Biochemist: How does a small helical binder grip a site where greasy valine, leucine, isoleucine and tryptophan side chains lie among acidic groups that prefer water? The target is a bacterial HNH nuclease domain-containing protein.

Its sequence is: MSRITRKVRSRIAVQANYQCGYCQMQEVVSGVPLTIEHILPIAHGGGDDEANLWLSCRLCNEAKGALITAIDPQTDQYVPLFNPRSQVWKEYFAWDEAGTHIIGQNRIGRATIAALSLNSDLRVCSRAIWVEAGWHPPKNK

The starting minibinder is: MSKLSKLLKEFLKENPSIRDQFEKFKKFGKKGYEIAKKKGKSDDVVAFFIFPQNTLKKIVEAFMKFLKRKE

Predicted structure:
């Protein structure tokens, strides 16, 4: 029975650059705190080990639920969801020219976009407003 | 310029009250955003002070309604 401590939460937030691991929503831009997410969900036996933890927005966390795999709509193959702790975001995703849509660059990227609804109307409209304000997309390396 | 970006500008032009609020938040938000990035992003307090959730949410909702009228 472990509890995620404040020190662990702070370390993970720094590691994630205060961004959602899936959609790159910036905590400072959204005005809503990001949450600790379990990469392997508790429903699949995942624990509170720091190696199993990352940062996500509420929309991504809720859409992910207990999923660990998803269907790539281009190939109809089951693949793992993107793992933000061990995989590099820009190898799986890219922002479109306007910064409003996430583009999947491979099977895992496309499956993750579809499963987590990363380009829903709410997300795309929010991003358009953030882009107009000069706050999005995040400048990551 | 994307089609969505052009529609956002049209939306703001047609809604001067919202446009004025947005421009006000751009001015305050730019300084606050830079301060928050320097201090380390972190906690609920900074987010609440810089980007009031109600105002941005209402602007997003109004923009989504505008887009539905265009379709």
């Amino acid at each position: 029975m472990s509890r995620i401590t404040r020190k662990v939460r702070s370390r993970i937030a720094v590691q994630a650059n205060y961004q959602c691991g899936y959609c790159q929503m910036q905590e400072v831009v959204s005005g809503v705190p990001l949450t600790i997410e379990h990469i392997l969900p508790i429903a699949h036996g995942g624990g509170d080990d720091e190696a199993n933890l990352w940062l996500s927005c509420r929309l991504c966390n809720e859409a992910k639920g207990a999923l660990i795999t998803a269907i790539d709509p281009q190939t109809d193959q089951y693949v793992p969801l993107f793992n933000p702790r061990s995989q590099v975001w820009k190898e799986y995703f890219a922002w479109d020219e306007a910064g409003t849509h996430i583009i999947g660059q491979n099977r895992i990227g496309r499956a993750t976009i579809a499963a987590l609804s990363l380009n829903s109307d709410l997300r795309v409209c929010s991003r358009a407003i953030w882009v107009e304000a000069g706050w999005h997309p995040p400048k990551n390396k | 310029m994307s089609k969505l970006s052009k529609l956002l500008k049209e939306f703001l032009k047609e809604n001067p009250s919202i446009r004025d609020q947005f421009e006000k938040f751009k001015k305050f938000g730019k300084k606050g955003y830079e301060i928050a990035k320097k201090k380390g992003k972190s906690d609920d307090v900074v987010a609440f002070f810089i980007f009031p959730q109600n105002t941005l949410k209402k602007i997003v909702e109004a923009f989504m309604k505008f887009l539905k009228r265009k379709e």

Structural biologist: Every structure and binding change here is a model's prediction, not a measurement. Initially, binder helix 1 lays L4 and L8 along the target helix bearing V124, A128 and I129. Helix 2 puts F22 against target I129 and A133, and Y33 against target V28, V29 and W135. Helix 3 brings F63 and M64 to target C125.

Biochemist: The first candidate has L to K at position 4, L to F at 8, K to I at 37 and F to Y at 51. How does it fare?

Structural biologist: It comes out behind in the prediction. Binder K4 keeps target V124 but loses T100 and A128, and F8 also loses A128. Poorer nonpolar coverage by helix 1 is a plausible cause, though no substitution is isolated. The start remains the parent sequence, which changes only when a candidate beats it.

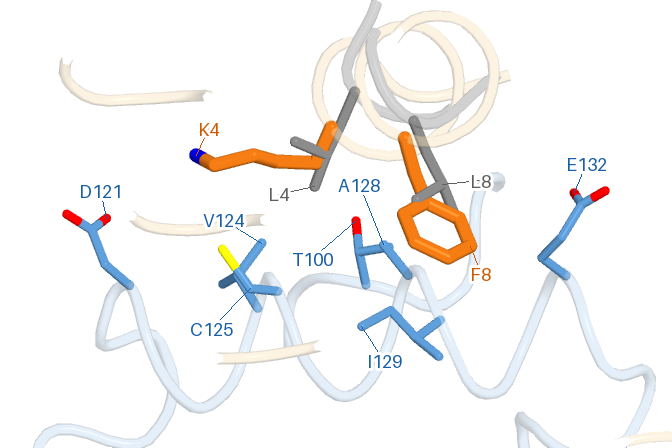
L to K at 4 and L to F at 8 near target V124, A128 and I129, with old side chains gray, new ones orange and target residues blue. Dashes in these pictures mark polar contacts in a single prediction; the discussion ignores those that don't recur across predictions.

Biochemist: What about K to G at position 37, I to N at 59 and F to Y at 63?

Structural biologist: That falls far behind, with no reliable placement on the target. In the parent sequence, I59 grazes target I129 and F63 rests on C125. Added polarity there, or a flexible glycine in helix 2, could hurt, but no new contacts can be read.

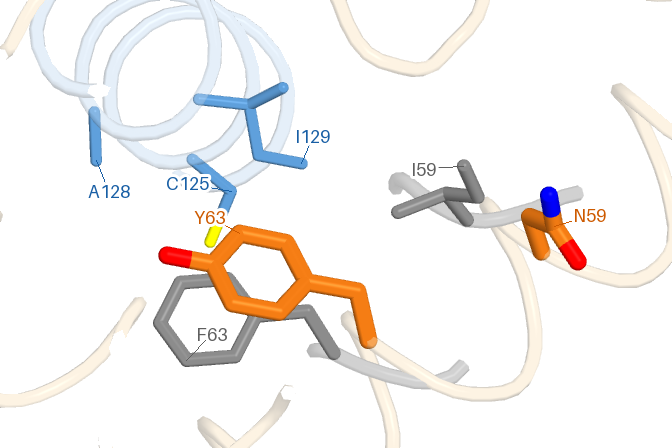
F to Y at 63 and I to N at 59, overlaid on the parent pose near target C125, A128 and I129.

Biochemist: And L to G at position 4, K to M at 26, D to E at 44 and F to Y at 51?

Structural biologist: The prediction puts it far behind. Binder G4 gives up target T100, V124 and A128, and E44 leaves P33, while M26 still meets A133. Glycine has no side chain to bury and tends to loosen helices, so I suspect position 4.

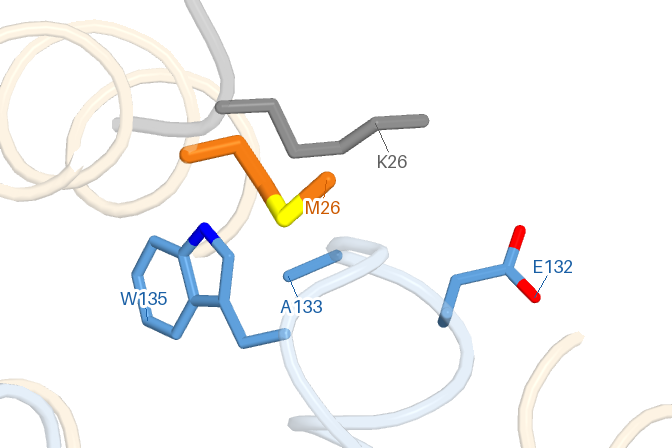
K to M at 26, beside target E132, A133 and W135.

Biochemist: Take K to Y at position 41, D to E at 44 and F to L at 51.

Structural biologist: It comes out about level. In the binder's loop, Y41 lies against target Y18 and V28, where lysine only brushed Y18. Position 44 escapes the like charge of target E27 but loses P33. Gains and losses may cancel.

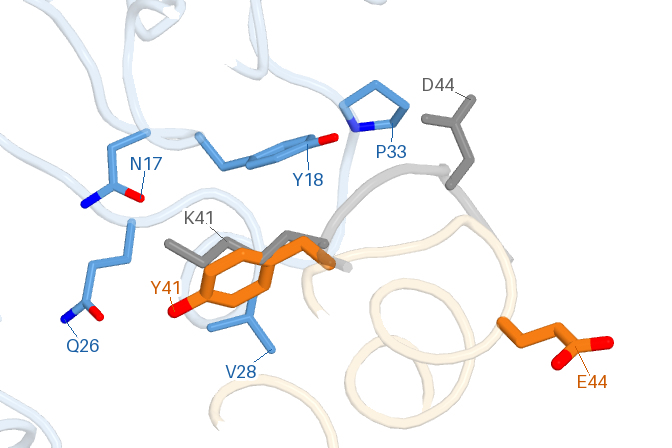
K to Y at 41 and D to E at 44, with target Y18, V28 and P33.

Biochemist: What does L to F at position 56 do alone?

Structural biologist: It comes out ahead in the prediction and is carried forward. Leucine on helix 3 only skimmed target V29, whereas phenylalanine sits against S126, I129 and W130. The larger ring probably fills nonpolar space that leucine left open. Elsewhere, binder K9 gains a salt bridge to target E132.

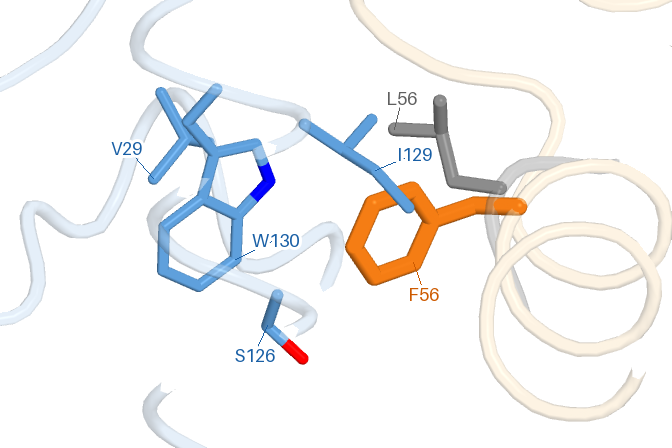
L to F at 56, among target V29, S126, I129 and W130.

Biochemist: Then K to A at position 26 with F to K at 51?

Structural biologist: This one is roughly even with the new parent sequence. Binder A26 still touches target A133, suggesting that lysine's length and charge are dispensable there. Position 51, on helix 3, has no lasting target contact either way.

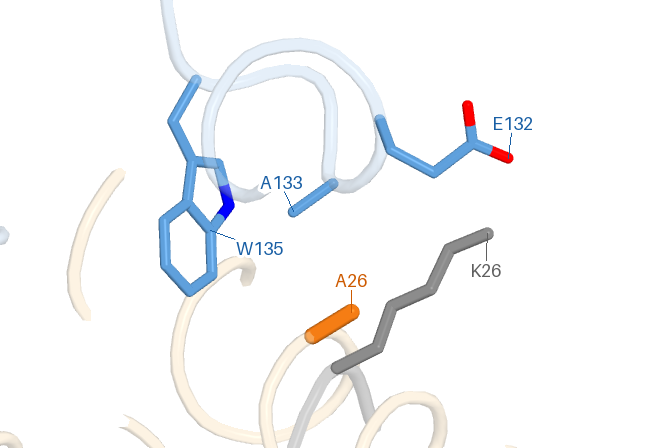
K to A at 26, near target E132, A133 and W135.

Biochemist: How about K to M at position 9 and F to D at 63?

Structural biologist: Far behind, and the model cannot settle on a complex. Methionine cannot form binder K9's salt bridge with target E132, and aspartate puts a charge where a ring covered target C125. Burying an unpaired charge is costly, but either substitution could be responsible.

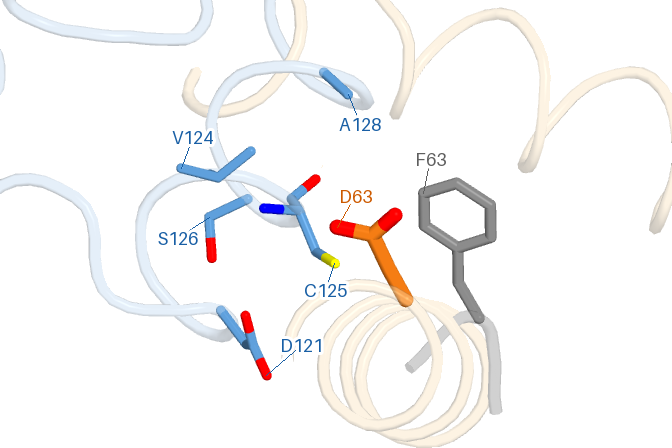
F to D at 63, overlaid on the parent pose near target D121, V124 and C125.

Biochemist: And F to R at position 49?

Structural biologist: The prediction hardly moves. In this parent sequence, F49 on helix 3 has no steady partner, and arginine only grazes the target loop at G31, V32 and P33. Little seems to be gained or surrendered.

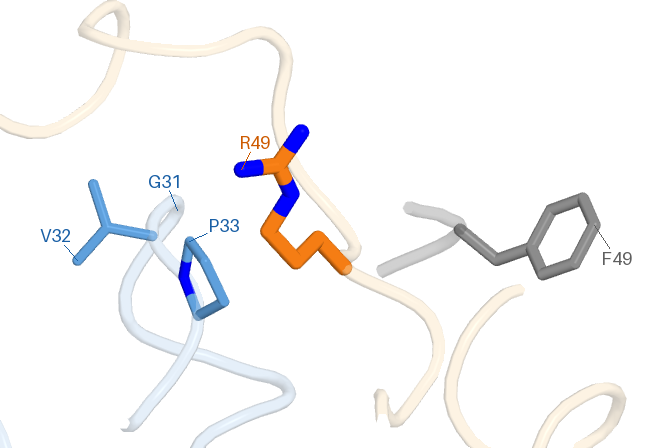
F to R at 49 by target G31, V32 and P33, with the old binder overlaid on the new pose.

Biochemist: Consider S to T at position 2, L to Q at 8, G to D at 29 and L to A at 67.

Structural biologist: That candidate lands far behind, without a trustworthy binding arrangement. Binder L8 had covered target A128, I129 and E132, while G29 lay near W135 and L67 near C125. Polar glutamine and charged aspartate probably suit those largely nonpolar surroundings poorly, though their effects cannot be separated.

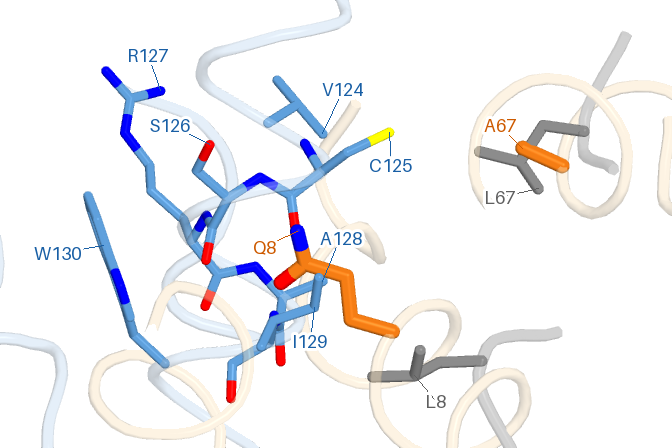
L to Q at 8 and L to A at 67, overlaid on the parent pose near target C125, A128 and I129.

Biochemist: What follows from K to E at position 9, K to Y at 30 and F to K at 51?

Structural biologist: It comes out far behind in the prediction. Binder E9 now faces target E132 with a like charge, replacing a salt bridge. Y30 only brushes target W135, as lysine did, and K51 appeared earlier in a level candidate, so repulsion is the likeliest explanation.

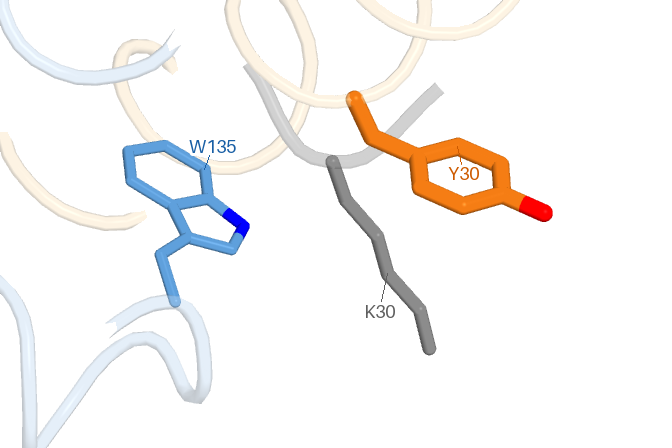
K to Y at 30, beside target W135.

Biochemist: And I to K at position 35?

Structural biologist: Essentially a tie. Neither side chain at this helix 2 position holds on to the target. A salt bridge appears between binder D43 and target R6, without an evident predicted benefit.

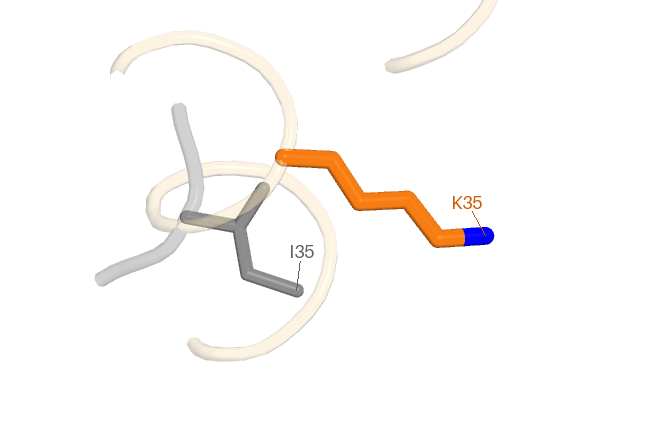
I to K at 35, with no target residue close enough to draw.

Biochemist: Next is S to M at position 5, G to V at 29, G to L at 32 and K to R at 41.

Structural biologist: This comes out ahead, and all four enter the parent sequence. Binder M5 spreads over target A128, V131 and E132, where serine scarcely reached E132. Binder V29 meets the target's V28, V29 and W135, L32 grazes target V28, and R41 settles against target Y18. Added nonpolar coverage may help, as may replacing two glycines within helix 2, but the credit belongs to the group.

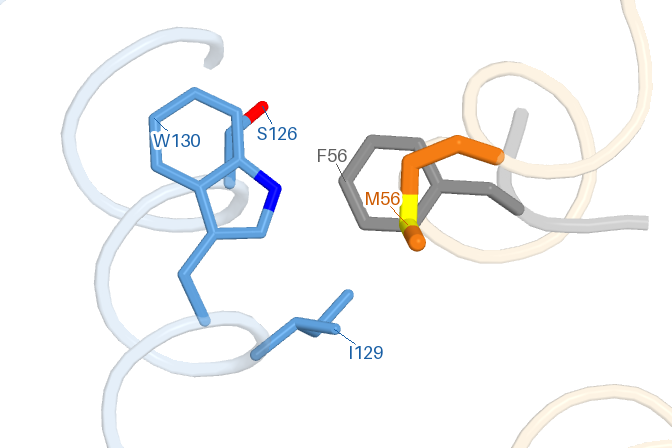
F to M at 56, near target S126, I129 and W130.

Biochemist: Before those four are adopted, the preceding parent sequence also yields a candidate with K to M at position 26, A to L at 36 and F to M at 56. How does that compare?

Structural biologist: It comes out far behind that earlier parent, with no dependable pose. It removes the binder ring lying against target S126, I129 and W130, and leucine may crowd the spot where A36 meets target V28. Neither cause is isolated. The design with M5, V29, L32 and R41 is the one that continues.

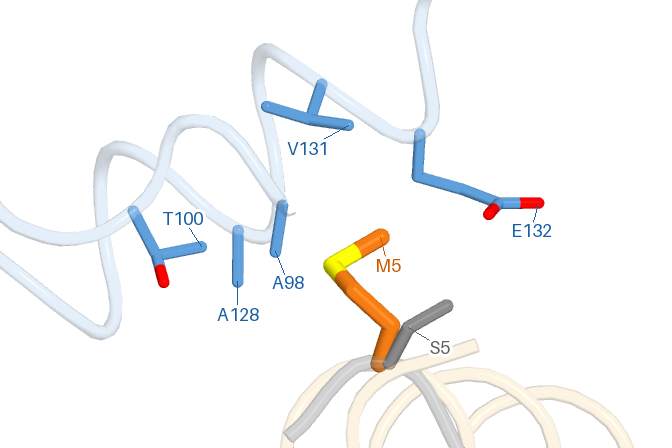
S to M at 5, near target A128, V131 and E132.

Biochemist: From there, what of L to Y at position 4, K to Q at 9, K to R at 26 and L to I at 32?

Structural biologist: The prediction places it behind. Binder Y4 keeps target V124 but trades T100 and A128 for H101, and Q9 loses the salt bridge to E132. R26 adds a hydrogen bond to the backbone of target A133, apparently too little to compensate.

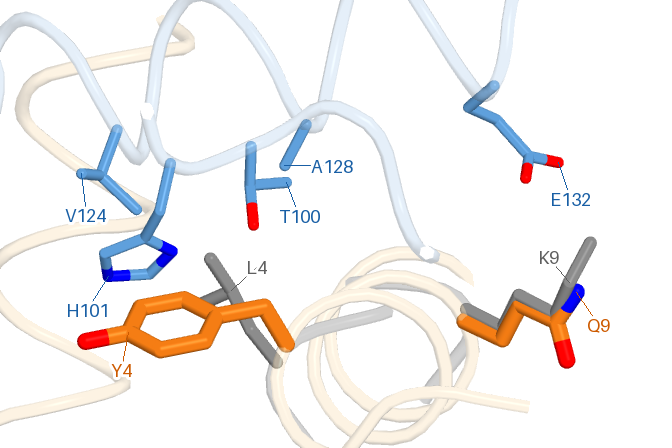
L to Y at 4 and K to Q at 9, with target T100, H101, V124, A128 and E132.

Biochemist: How does F to R at position 49 behave in this parent sequence?

Structural biologist: It is about level again. Here binder F49 does lie against target E27, V28, G31 and P33, and arginine loses those contacts. However, binder F48 takes up target E27 and G31, and F51 reaches S30, so neighboring rings may stand in for it.

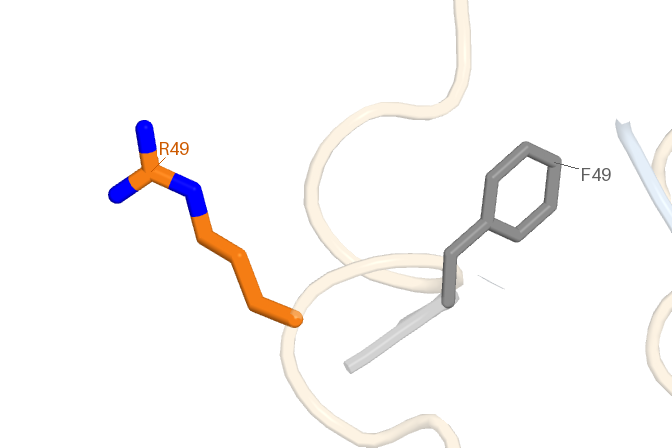
F to R at 49, with the old binder overlaid on the new pose and no target residue close enough to draw.

Biochemist: What about K to R at position 3, L to I at 4 and F to Y at 25?

Structural biologist: That comes out ahead in the prediction, and all three are kept. On helix 2, Y25 retains phenylalanine's contact with target W135 and adds hydrogen bonds to target W130 and the backbone of target V29. Binder I4 preserves leucine's contacts, and R3 has no steady ones. The hydroxyl is the likeliest contributor, since it satisfies polar groups within a greasy patch, although it is never tested alone.

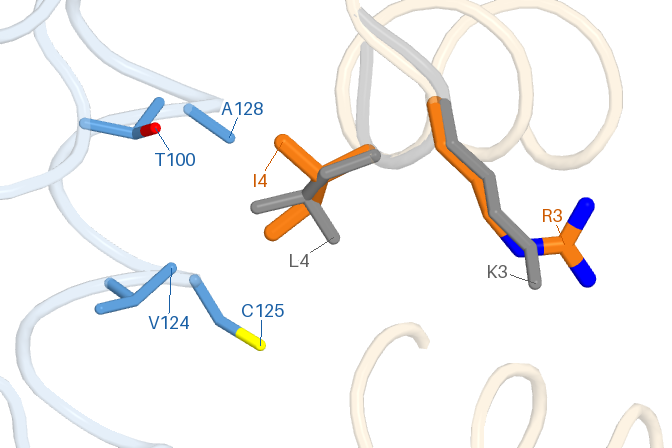
L to I at 4 and K to R at 3, with target T100, V124, C125 and A128.

Biochemist: And I to V at position 59 with V to L at 60?

Structural biologist: The pair moves ahead and joins the parent sequence. Both helix 3 positions keep their partners: target I129 for V59, and target L122, C125 and I129 for L60. Binder K30 and Y33 also gain contact with target W135. Redistributing bulk may improve the fit, but the contacts do not clearly explain it.

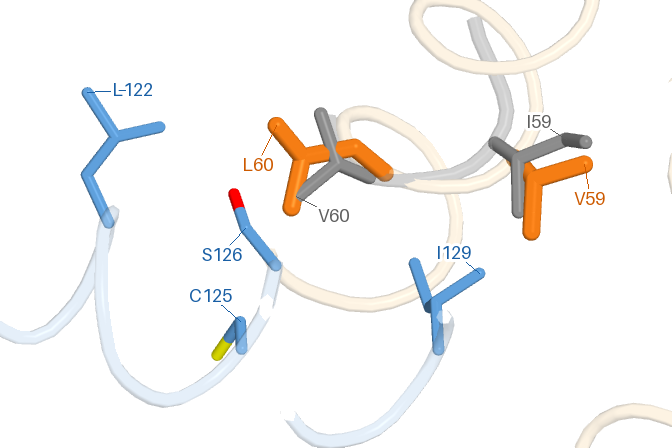
V to L at 60 and I to V at 59, near target L122, C125 and I129.

Biochemist: Suppose we take F to R at position 22 and F to Y at 49.

Structural biologist: It trails far behind in the prediction. Binder R22 forms a salt bridge with target E132 but abandons I129 and A133, and binder K9 loses its own bridge to E132. Y49 adds a hydrogen bond to target E27. I infer that exchanging one salt bridge for another cannot repay the loss of the ring at 22.

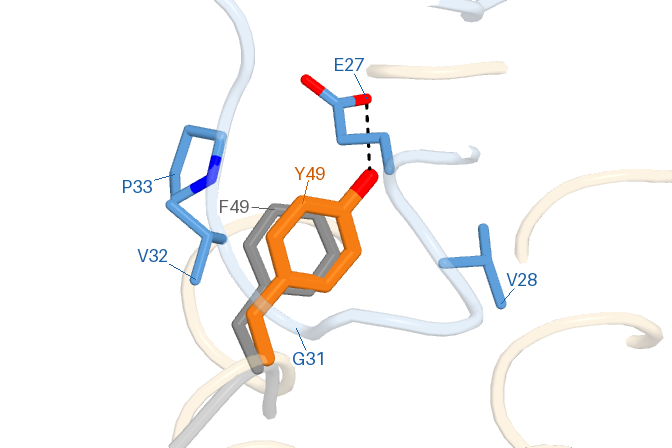
F to Y at 49, beside target E27, V28, G31 and P33.

Biochemist: What happens with V to I at position 29 and K to P at 30?

Structural biologist: It comes out far behind, with no convincing complex. Both binder positions had touched target W135. Proline lacks the backbone hydrogen that a helix needs and may disrupt helix 2, though the bulkier isoleucine could also contribute.

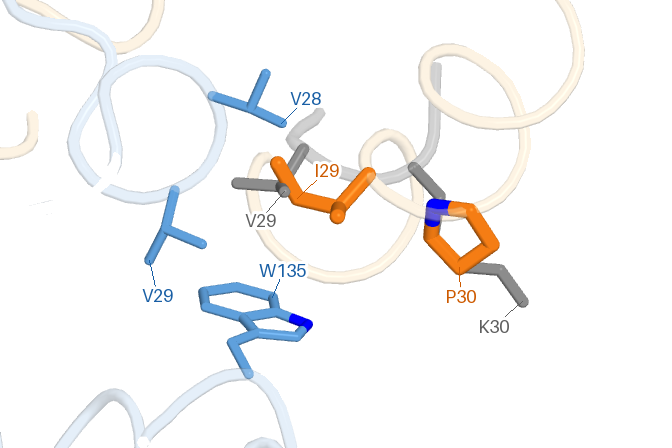
V to I at 29 and K to P at 30, overlaid on the parent pose near target V28, V29 and W135.

Biochemist: Which design is best overall?

Structural biologist: The one that acquires V59 and L60. It comes out far ahead of the start, with a confidently predicted interface.

Its sequence is: MSRIMKLLKEFLKENPSIRDQFEKYKKFVKKLYEIAKKKGRSDDVVAFFIFPQNTFKKVLEAFMKFLKRKE

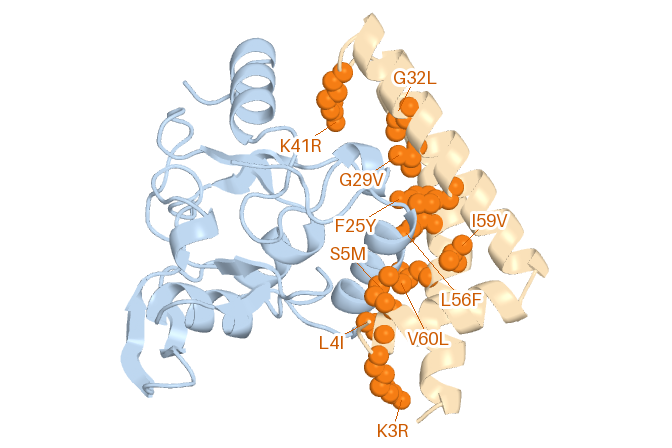
The whole final complex, with the target pale blue, the binder pale orange and side chains that differ from the start as orange spheres.

Biochemist: So what does this target want from a binder?

Structural biologist: The predictions favor broad nonpolar coverage of the target helix from L122 to A133. On the binder, that means aliphatic side chains at 4, 8, 59 and 60, methionines at 5 and 64, and aromatic rings at 22, 56 and 63. Around target V28 and W135, they favor binder V29, L32 and Y33. The favored polar groups have definite partners: binder Y25 bonds to target W130 and the target V29 backbone, K9 pairs with target E132, and R41 with target E27. Binder positions 35 and 49 tolerate a positive charge, and 51 appears to as well.

The predictions argue against an acid at 9, glycine, lysine or tyrosine at 4, polar replacements at 8, 22, 59 or 63, and proline within helix 2. Those warnings are inferred from combined substitutions, and only phenylalanine at 56 shows a predicted gain on its own.